The starting design is a 65-residue minibinder that lays its second and third helices, and the loop between them, against a PAS domain-containing protein from Kiloniella. All structures and binding effects described here come from computation, not experiment.

Target sequence: MKSVSSLGFTSPRCQRLHDYWWELKYSCGQTVPKKSDFNPAAIKDILSHILIHDLSKPGQSLLRLAGTGIVDRLGFDPTGRDYVEFVAEDRRDAAYNELYKVASFPCGMRVILEGRYQSGLVHISESVGYPLCSDSGDYHFLVFIDDVLENIEWHQSPDKQLNYSKVNQRDYIDIGFGTPLSD

Starting design: MLTEEEALDREAKKLMREMSPEELEEIRKKVRERYKELGVDLSDEDVREIILSDLRDKLARRRKN

Folding the sequences together gives this model.
Amino acid sequence: MKSVSSLGFTSPRCQRLHDYWWELKYSCGQTVPKKSDFNPAAIKDILSHILIHDLSKPGQSLLRLAGTGIVDRLGFDPTGRDYVEFVAEDRRDAAYNELYKVASFPCGMRVILEGRYQSGLVHISESVGYPLCSDSGDYHFLVFIDDVLENIEWHQSPDKQLNYSKVNQRDYIDIGFGTPLSD
Amino acid sequence: MLTEEEALDREAKKLMREMSPEELEEIRKKVRERYKELGVDLSDEDVREIILSDLRDKLARRRKN
């Protein structure tokens, strides 16, 4: 039974991560579940679409993990790089600030993203994410899932890398502390 | 008569069976290494399920293109 949010997701995978994060919250009795309690074996079916961000360094959203499906879709492995590098240049400060709100309120966030590729291909994805608590008690880890809603053209290879992404829609999810105003 | 999901699952399992033991072990090691960030030991069955899920996703993308 769903326990907290009535926000509907288009992607079943987004719904799955949402449900799992809330399950952890309720079972642990914590405000924000610990990263160490986030169990990949429990979500094997969506793990390929997961991202972990680390916001411990101000101004940076370091990608600690990109699932195999994300790497395949992007055409490169973004692990170890700042997520902001992949955002449309005029949206980079905003993108970081919105991720920081997830950690600082704290709250969840759902977005509809547009990815633009070197080939001219455009895909639309749905993403949802939540904070995870570090062993030291900070909320600077974020877990997101990103799932493509529309098909990607398949026959491209080296020149099909992502140019940039852009947020088309953003909704915040209240986890007990309210939410920021939507843009 | 197979659904699309059953057909994808069958084809993914066939692709996995066609791998040599050495190929499969290398893929298993790479999967474990990638998800080590989450700190949980994945069983051999967990890793198998992840590999099958990845194969099904790849096959599904091919069919829609």

The binder's Tyr35, Leu38 and Ile50 cover a largely nonpolar patch that includes target Pro40, Leu47, Ile52 and Leu65. Around it, binder Arg34, Glu37, Asp46, Asp57 and Arg61 form salt bridges. Each variant is compared with the parent, the best design up to that point.

The first variant has glutamine in place of Leu38, a loop residue that packs against target Phe38, Pro40, Ile52 and Leu65. In the modelled complex, it binds about as favorably as the parent. Gln38 retains only the Leu65 packing but hydrogen bonds to the backbone of target Arg64, which may offset the loss. The starting design remains the parent.

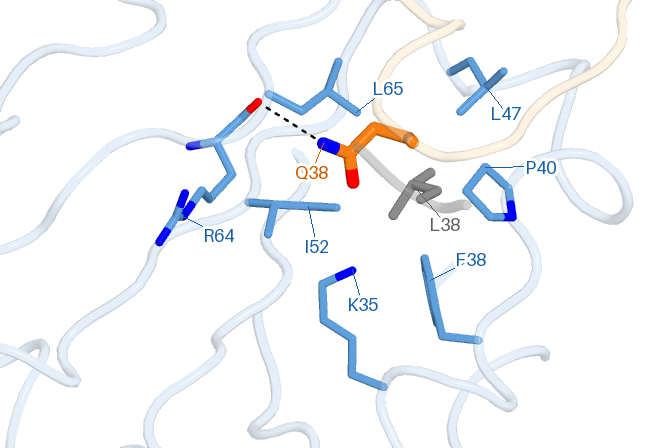
Glutamine in place of Leu38 near target Pro40, Arg64 and Leu65, with the old side chain gray, the new one orange and target residues blue. Here and below, any dashes link polar atoms that lie close in one sampled model; the text counts only contacts that most of the models share.

Next comes aspartate in place of Asn65, the binder's last residue, which grazes target Glu153. The change is predicted to be neutral for binding. Asp65 finds no lasting partner, and the original contact was probably too slight to matter.

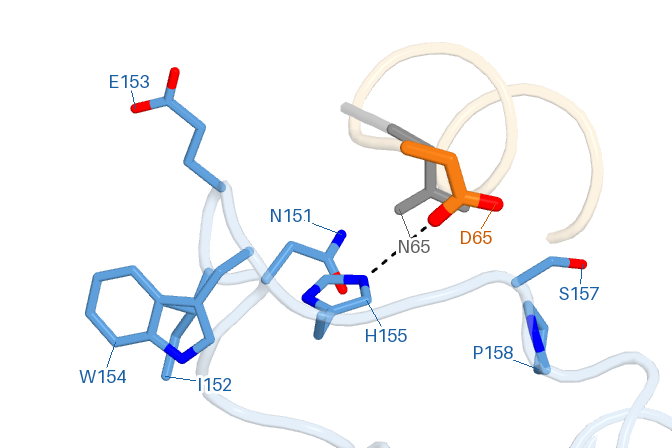
Aspartate in place of Asn65, with target Glu153 and Trp154.

Phenylalanine in place of Arg62 alters a third-helix position with no steady target contact. Predicted affinity stays about the same. The ring does not engage the target either, so it has little apparent way to contribute.

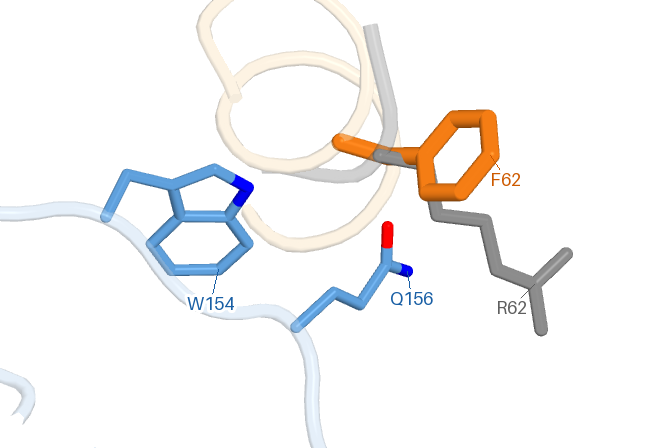
Phenylalanine in place of Arg62, with target Trp154 and Gln156.

On the same helix, histidine goes in place of Lys58, which only brushes target Asp72. In simulations, this variant binds much as the parent does. His58 stays just as marginal, suggesting that lysine's charge adds little here.

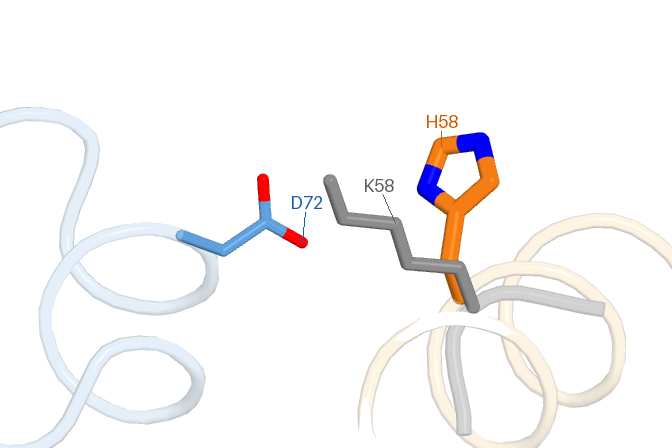
Histidine in place of Lys58, with target Asp72.

Another variant combines valine in place of Tyr35 with arginine in place of Glu37. The second-helix tyrosine packs against target Leu47, Leu65 and Gly67 and hydrogen bonds to Thr68, while the loop glutamate forms salt bridges with target Lys35 and Arg64. The pair is predicted to hurt binding badly. No reliable bound arrangement emerges. Lost ring packing and charge repulsion are both plausible causes.

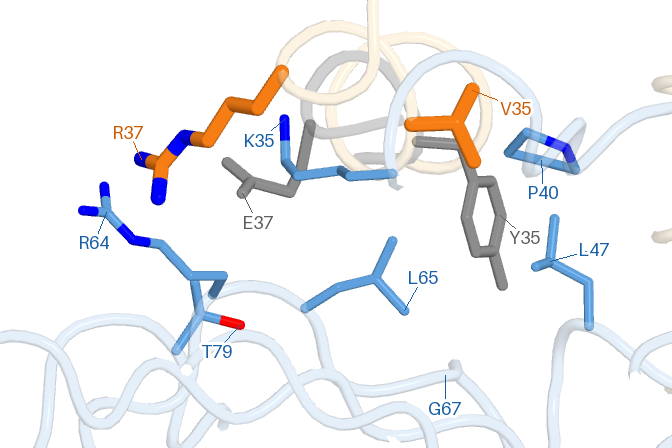
Valine in place of Tyr35 and arginine in place of Glu37, with target Lys35, Leu47, Arg64 and Leu65.

Lysine in place of Glu37 alters that same salt-bridging residue, this time alongside leucine in place of the noncontacting Arg62. Predicted affinity is essentially unchanged. Lys37 merely skims target Arg64 and Thr79, Leu62 stays clear, and binder Arg34 gains a hydrogen bond to Thr79. The glutamate's salt bridges seem dispensable, which points toward the tyrosine substitution as the previous variant's problem.

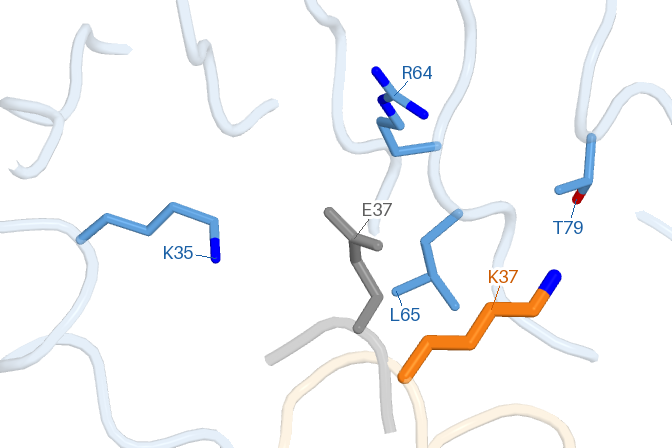
Lysine in place of Glu37, with target Lys35, Arg64 and Thr79.

Histidine in place of Tyr35, on the nonpolar patch, comes with histidine in place of Arg61, the salt-bridge partner of target Asp72. The variant is modelled to bind far less favorably than the parent. Its position on the target is uncertain. A smaller, more polar ring may suit the target's leucines poorly, though the two substitutions cannot be separated.

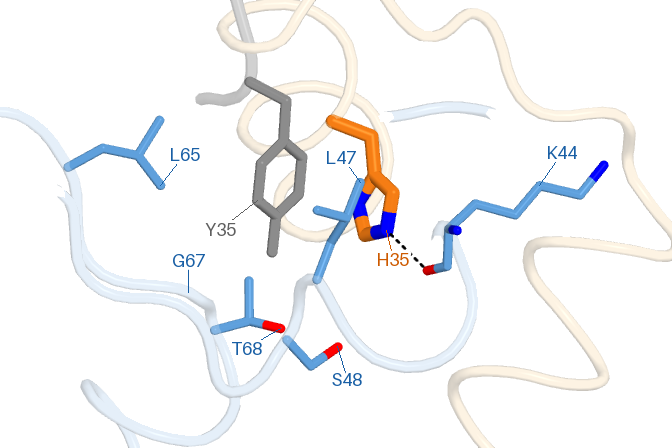
Histidine in place of Tyr35, with target Leu47, Leu65 and Thr68.

The third helix next receives glutamate in place of Asp46 and tyrosine in place of Ile50. The aspartate forms a salt bridge with target Lys44, and the isoleucine packs against Lys44 and Leu47. Together the changes sharply weaken predicted binding. There is no dependable structure to inspect, but a bulky ring crowding the interface seems likelier than harm from a slightly longer acid.

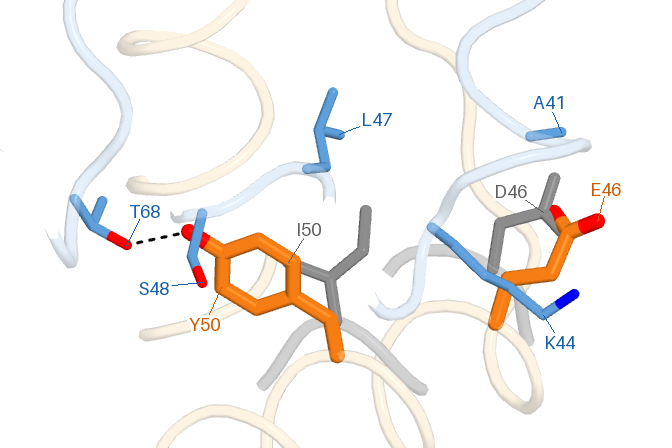
Glutamate in place of Asp46 and tyrosine in place of Ile50, with target Lys44 and Leu47.

Glutamate in place of Arg34 is paired with phenylalanine in place of Tyr35. The arginine contacts target Ala66, Thr68 and Asp77, and the tyrosine hydrogen bonds to Thr68. Predicted affinity goes down. The binder shifts, leaving Glu34 with only a glancing contact to target Leu65, while Phe35 packs against Pro40, Leu47 and Leu65. The ring still suits the patch, so the cost may lie in the missing hydroxyl, the reversed charge near Asp77, or both.

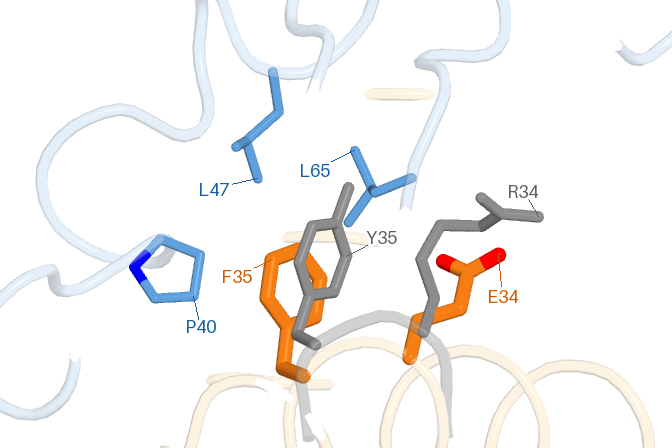
Glutamate in place of Arg34 and phenylalanine in place of Tyr35, with target Pro40, Leu47 and Leu65 and the parent overlaid on the variant.

Tyrosine in place of Arg61 alters the partner of target Asp72 on its own. In simulations, the variant binds about as well as the parent. Tyr61 rests against target Asn151, and this packing may compensate for the salt bridge.

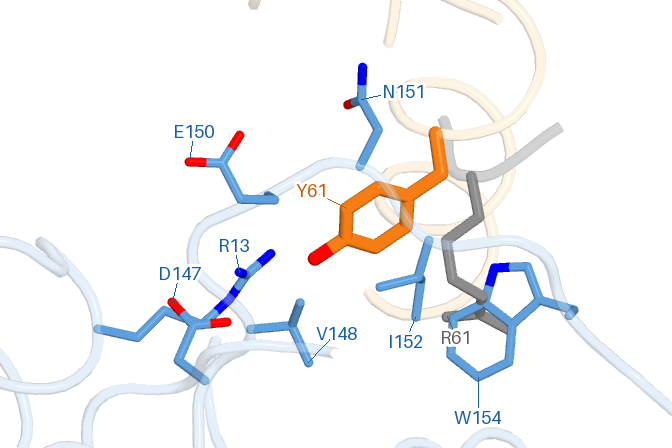
Tyrosine in place of Arg61, with target Asn151 and Trp154.

Proline in place of Arg34 changes the second-helix residue that pairs with target Asp77 and hydrogen bonds to the Ala66 backbone. The substitution is expected to hurt binding severely. The model cannot place the binder with confidence. Proline lacks the backbone NH that a helix needs, so it probably distorts the segment carrying Tyr35 as well as removing arginine's contacts.

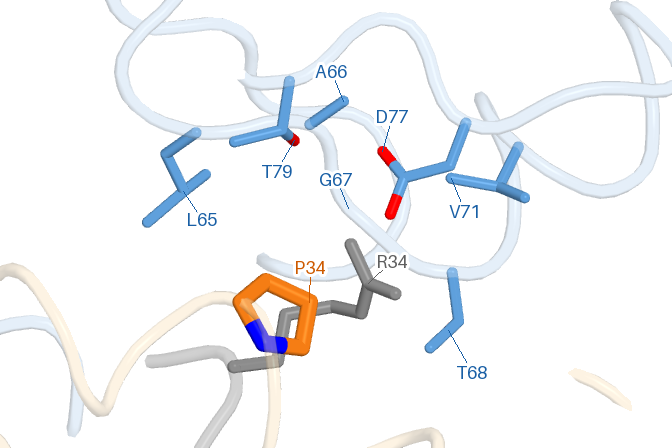
Proline in place of Arg34, with target Ala66, Thr68 and Asp77.

Alanine in place of Tyr35 is a lone substitution at the residue lying on target Leu47, Leu65, Gly67 and Thr68. Predicted affinity falls. Ala35 scarcely reaches Leu47, and the binder settles into a different position. This isolates the tyrosine's contribution, and a methyl group is presumably too small to cover the patch.

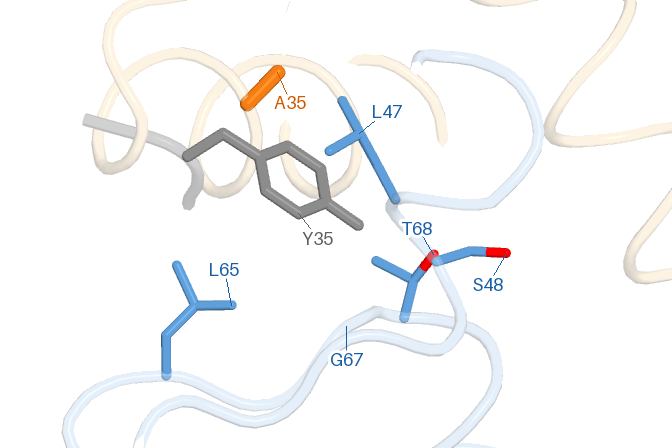
Alanine in place of Tyr35, with target Leu47, Leu65 and Thr68.

In the loop, tyrosine in place of Leu38 accompanies proline in place of Val40. The leucine packs against target Phe38, Pro40, Ile52 and Leu65, and the valine against target Asn39 and Pro40. The modelled variant binds more favorably and becomes the parent. Tyr38 lies against target Lys35, Pro40, Ile52 and Leu65, and the new proline against Asn39. Binder Gly39 gains a backbone hydrogen bond with target Phe38, and binder Ser53 one with the Lys44 backbone, although binder Arg34 loses its salt bridge. A broader ring and a stiffer loop could each help, and neither can take sole credit.

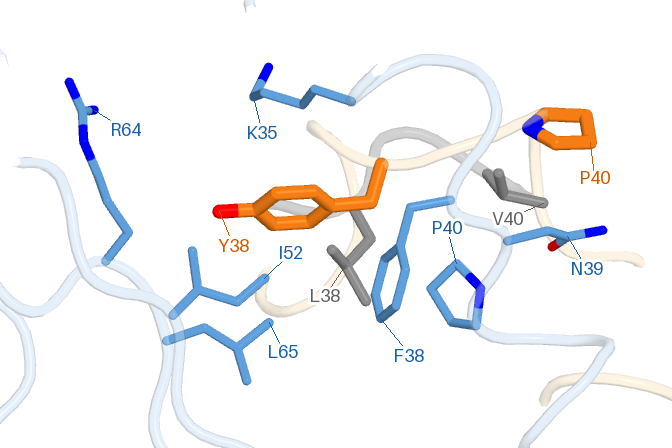
Tyrosine in place of Leu38 and proline in place of Val40, with target Lys35, Asn39, Pro40, Ile52 and Leu65.

Glutamate in place of Asp54 lengthens a third-helix side chain that now packs against target Thr68. The change is predicted to help binding and is carried forward. Glu54 touches the same threonine and a few contacts elsewhere disappear, so the contacts do not explain the gain. Glutamate's greater preference for helices may contribute.

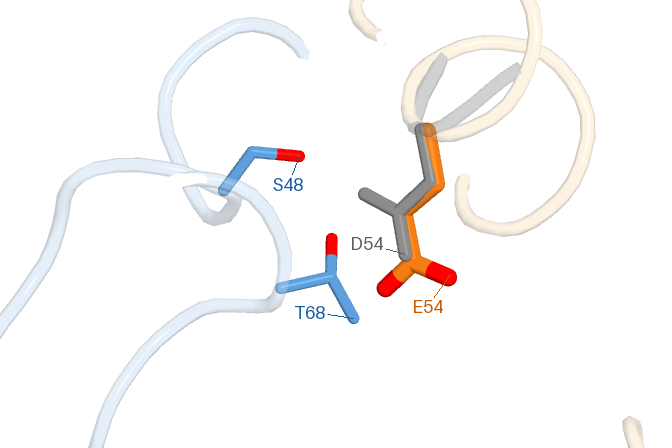
Glutamate in place of Asp54, with target Ser48 and Thr68.

Arginine in place of Tyr35 comes with aspartate in place of Glu49. In this parent, the tyrosine packs against target Pro40, Leu47 and Leu65, and the glutamate forms a salt bridge with Lys44. Predicted affinity drops steeply. No trustworthy complex results. A charge on the nonpolar patch is a likely cause, though the shorter acid may also struggle to reach Lys44.

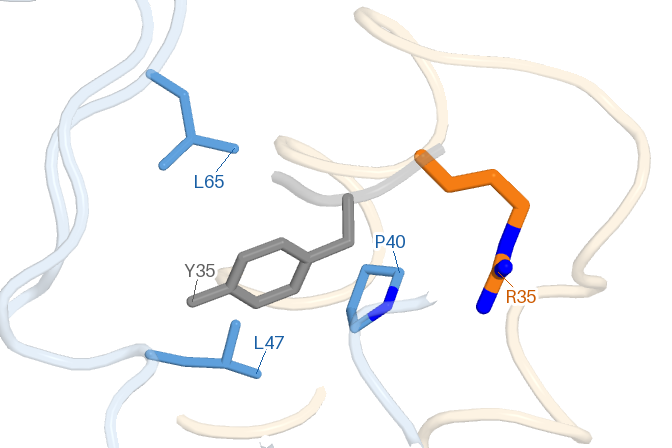
Arginine in place of Tyr35, overlaid on the parent's position, with target Pro40, Leu47 and Leu65.

Arginine in place of Glu37, whose backbone hydrogen bonds to target Lys35, is combined with proline in place of Glu49, the partner of target Lys44. In simulations, the variant binds far less favorably than the parent. Arg37 hardly meets Lys35 or Arg64, Pro49 touches Lys44 without a salt bridge, and binder Arg61 loses its pairing with target Asp72. Since an earlier parent tolerates lysine at position 37, proline within the third helix is the stronger suspect.

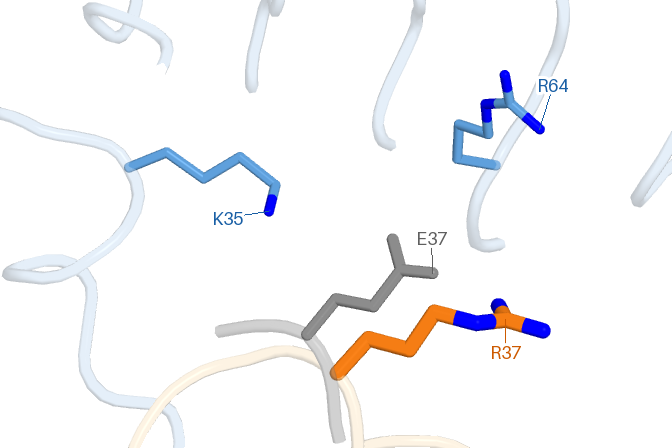
Arginine in place of Glu37, with target Lys35 and Arg64.

Leucine in place of Ile50 and alanine in place of Glu54 alter the residues packed against target Lys44 and Leu47, and against Thr68, respectively. The pair is predicted to do major harm to binding. The binder has no well-defined placement. Leucine's different branching may fit poorly, or alanine may leave a gap beside Thr68.

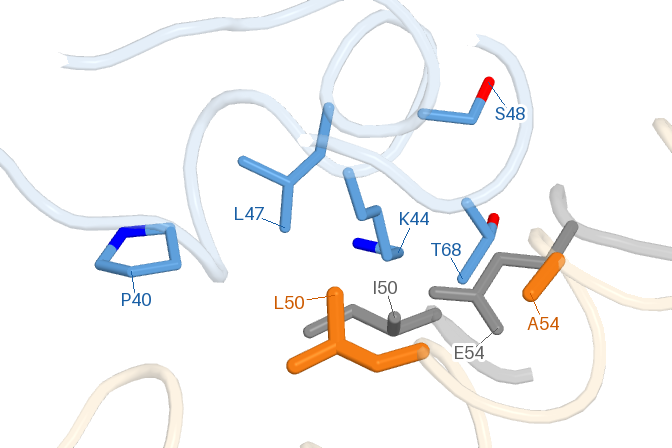
Leucine in place of Ile50 and alanine in place of Glu54, with target Lys44, Leu47 and Thr68.

Glycine in place of Glu37 goes with alanine in place of Ser53. The glutamate's backbone hydrogen bonds to target Lys35, and the serine hydrogen bonds to the backbone of target Lys44. Predicted affinity goes up, and both substitutions are kept. Gly37 preserves the backbone bond, Ala53 packs against Lys44, and binder Gly39 adds a backbone bond with Lys35, while binder Asp46 loses its salt bridge. Glycine may let the loop settle closer and alanine may steady the helix, but their shares are unknown.

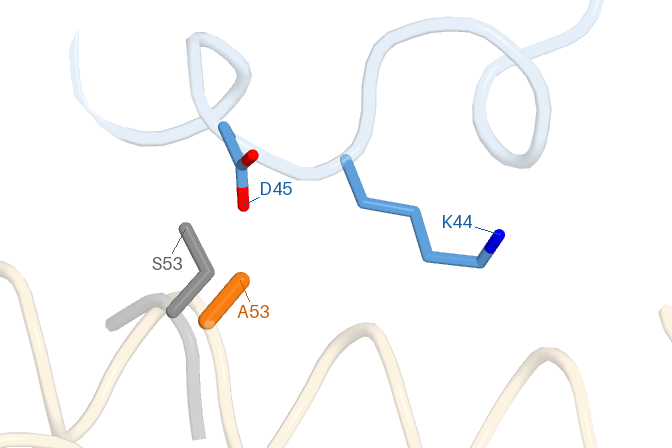
Alanine in place of Ser53, with target Lys44 and Asp45.

This variant is the best overall, carrying Gly37, Tyr38, Pro40, Ala53 and Glu54. It is predicted to bind far more favorably than the starting design, with a confidently modelled interface.

Final design: MLTEEEALDREAKKLMREMSPEELEEIRKKVRERYKGYGPDLSDEDVREIILAELRDKLARRRKN

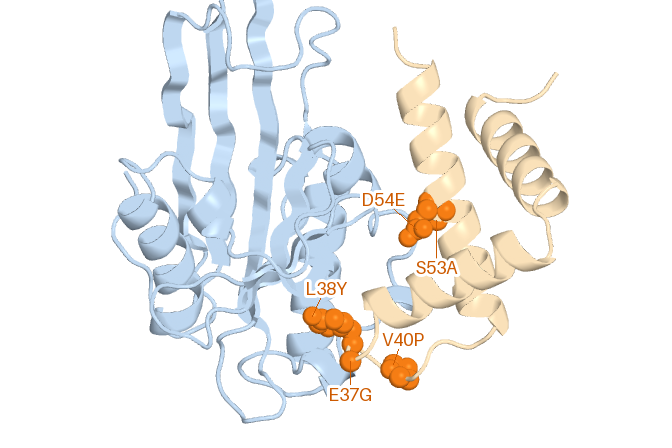
The final complex, with the target pale blue, the binder pale orange and side chains that differ from the start as orange spheres.

Against this target, the predictions favor aromatic cover for its Pro40, Leu47, Ile52 and Leu65, supplied by tyrosines at binder positions 35 and 38. Every variant replacing Tyr35 fares worse. They also favor a loop with glycines at 37 and 39 and proline at 40, whose backbone hydrogen bonds to target Lys35, Ser36 and Phe38. On the third helix, the preferred set is Glu49, Ile50 and Ala53 against target Lys44, with glutamate over aspartate at 54. Binder Asp57 pairs with target Arg13 and His49 but is never varied.

The original salt bridges at binder positions 37 and 61 appear replaceable, and the substitutions tried at 58, 62 and 65 make little predicted difference. The things to avoid are small or charged residues at 35, proline inside the contacting helices and, less certainly because the evidence comes from paired substitutions, any reshaping of Ile50.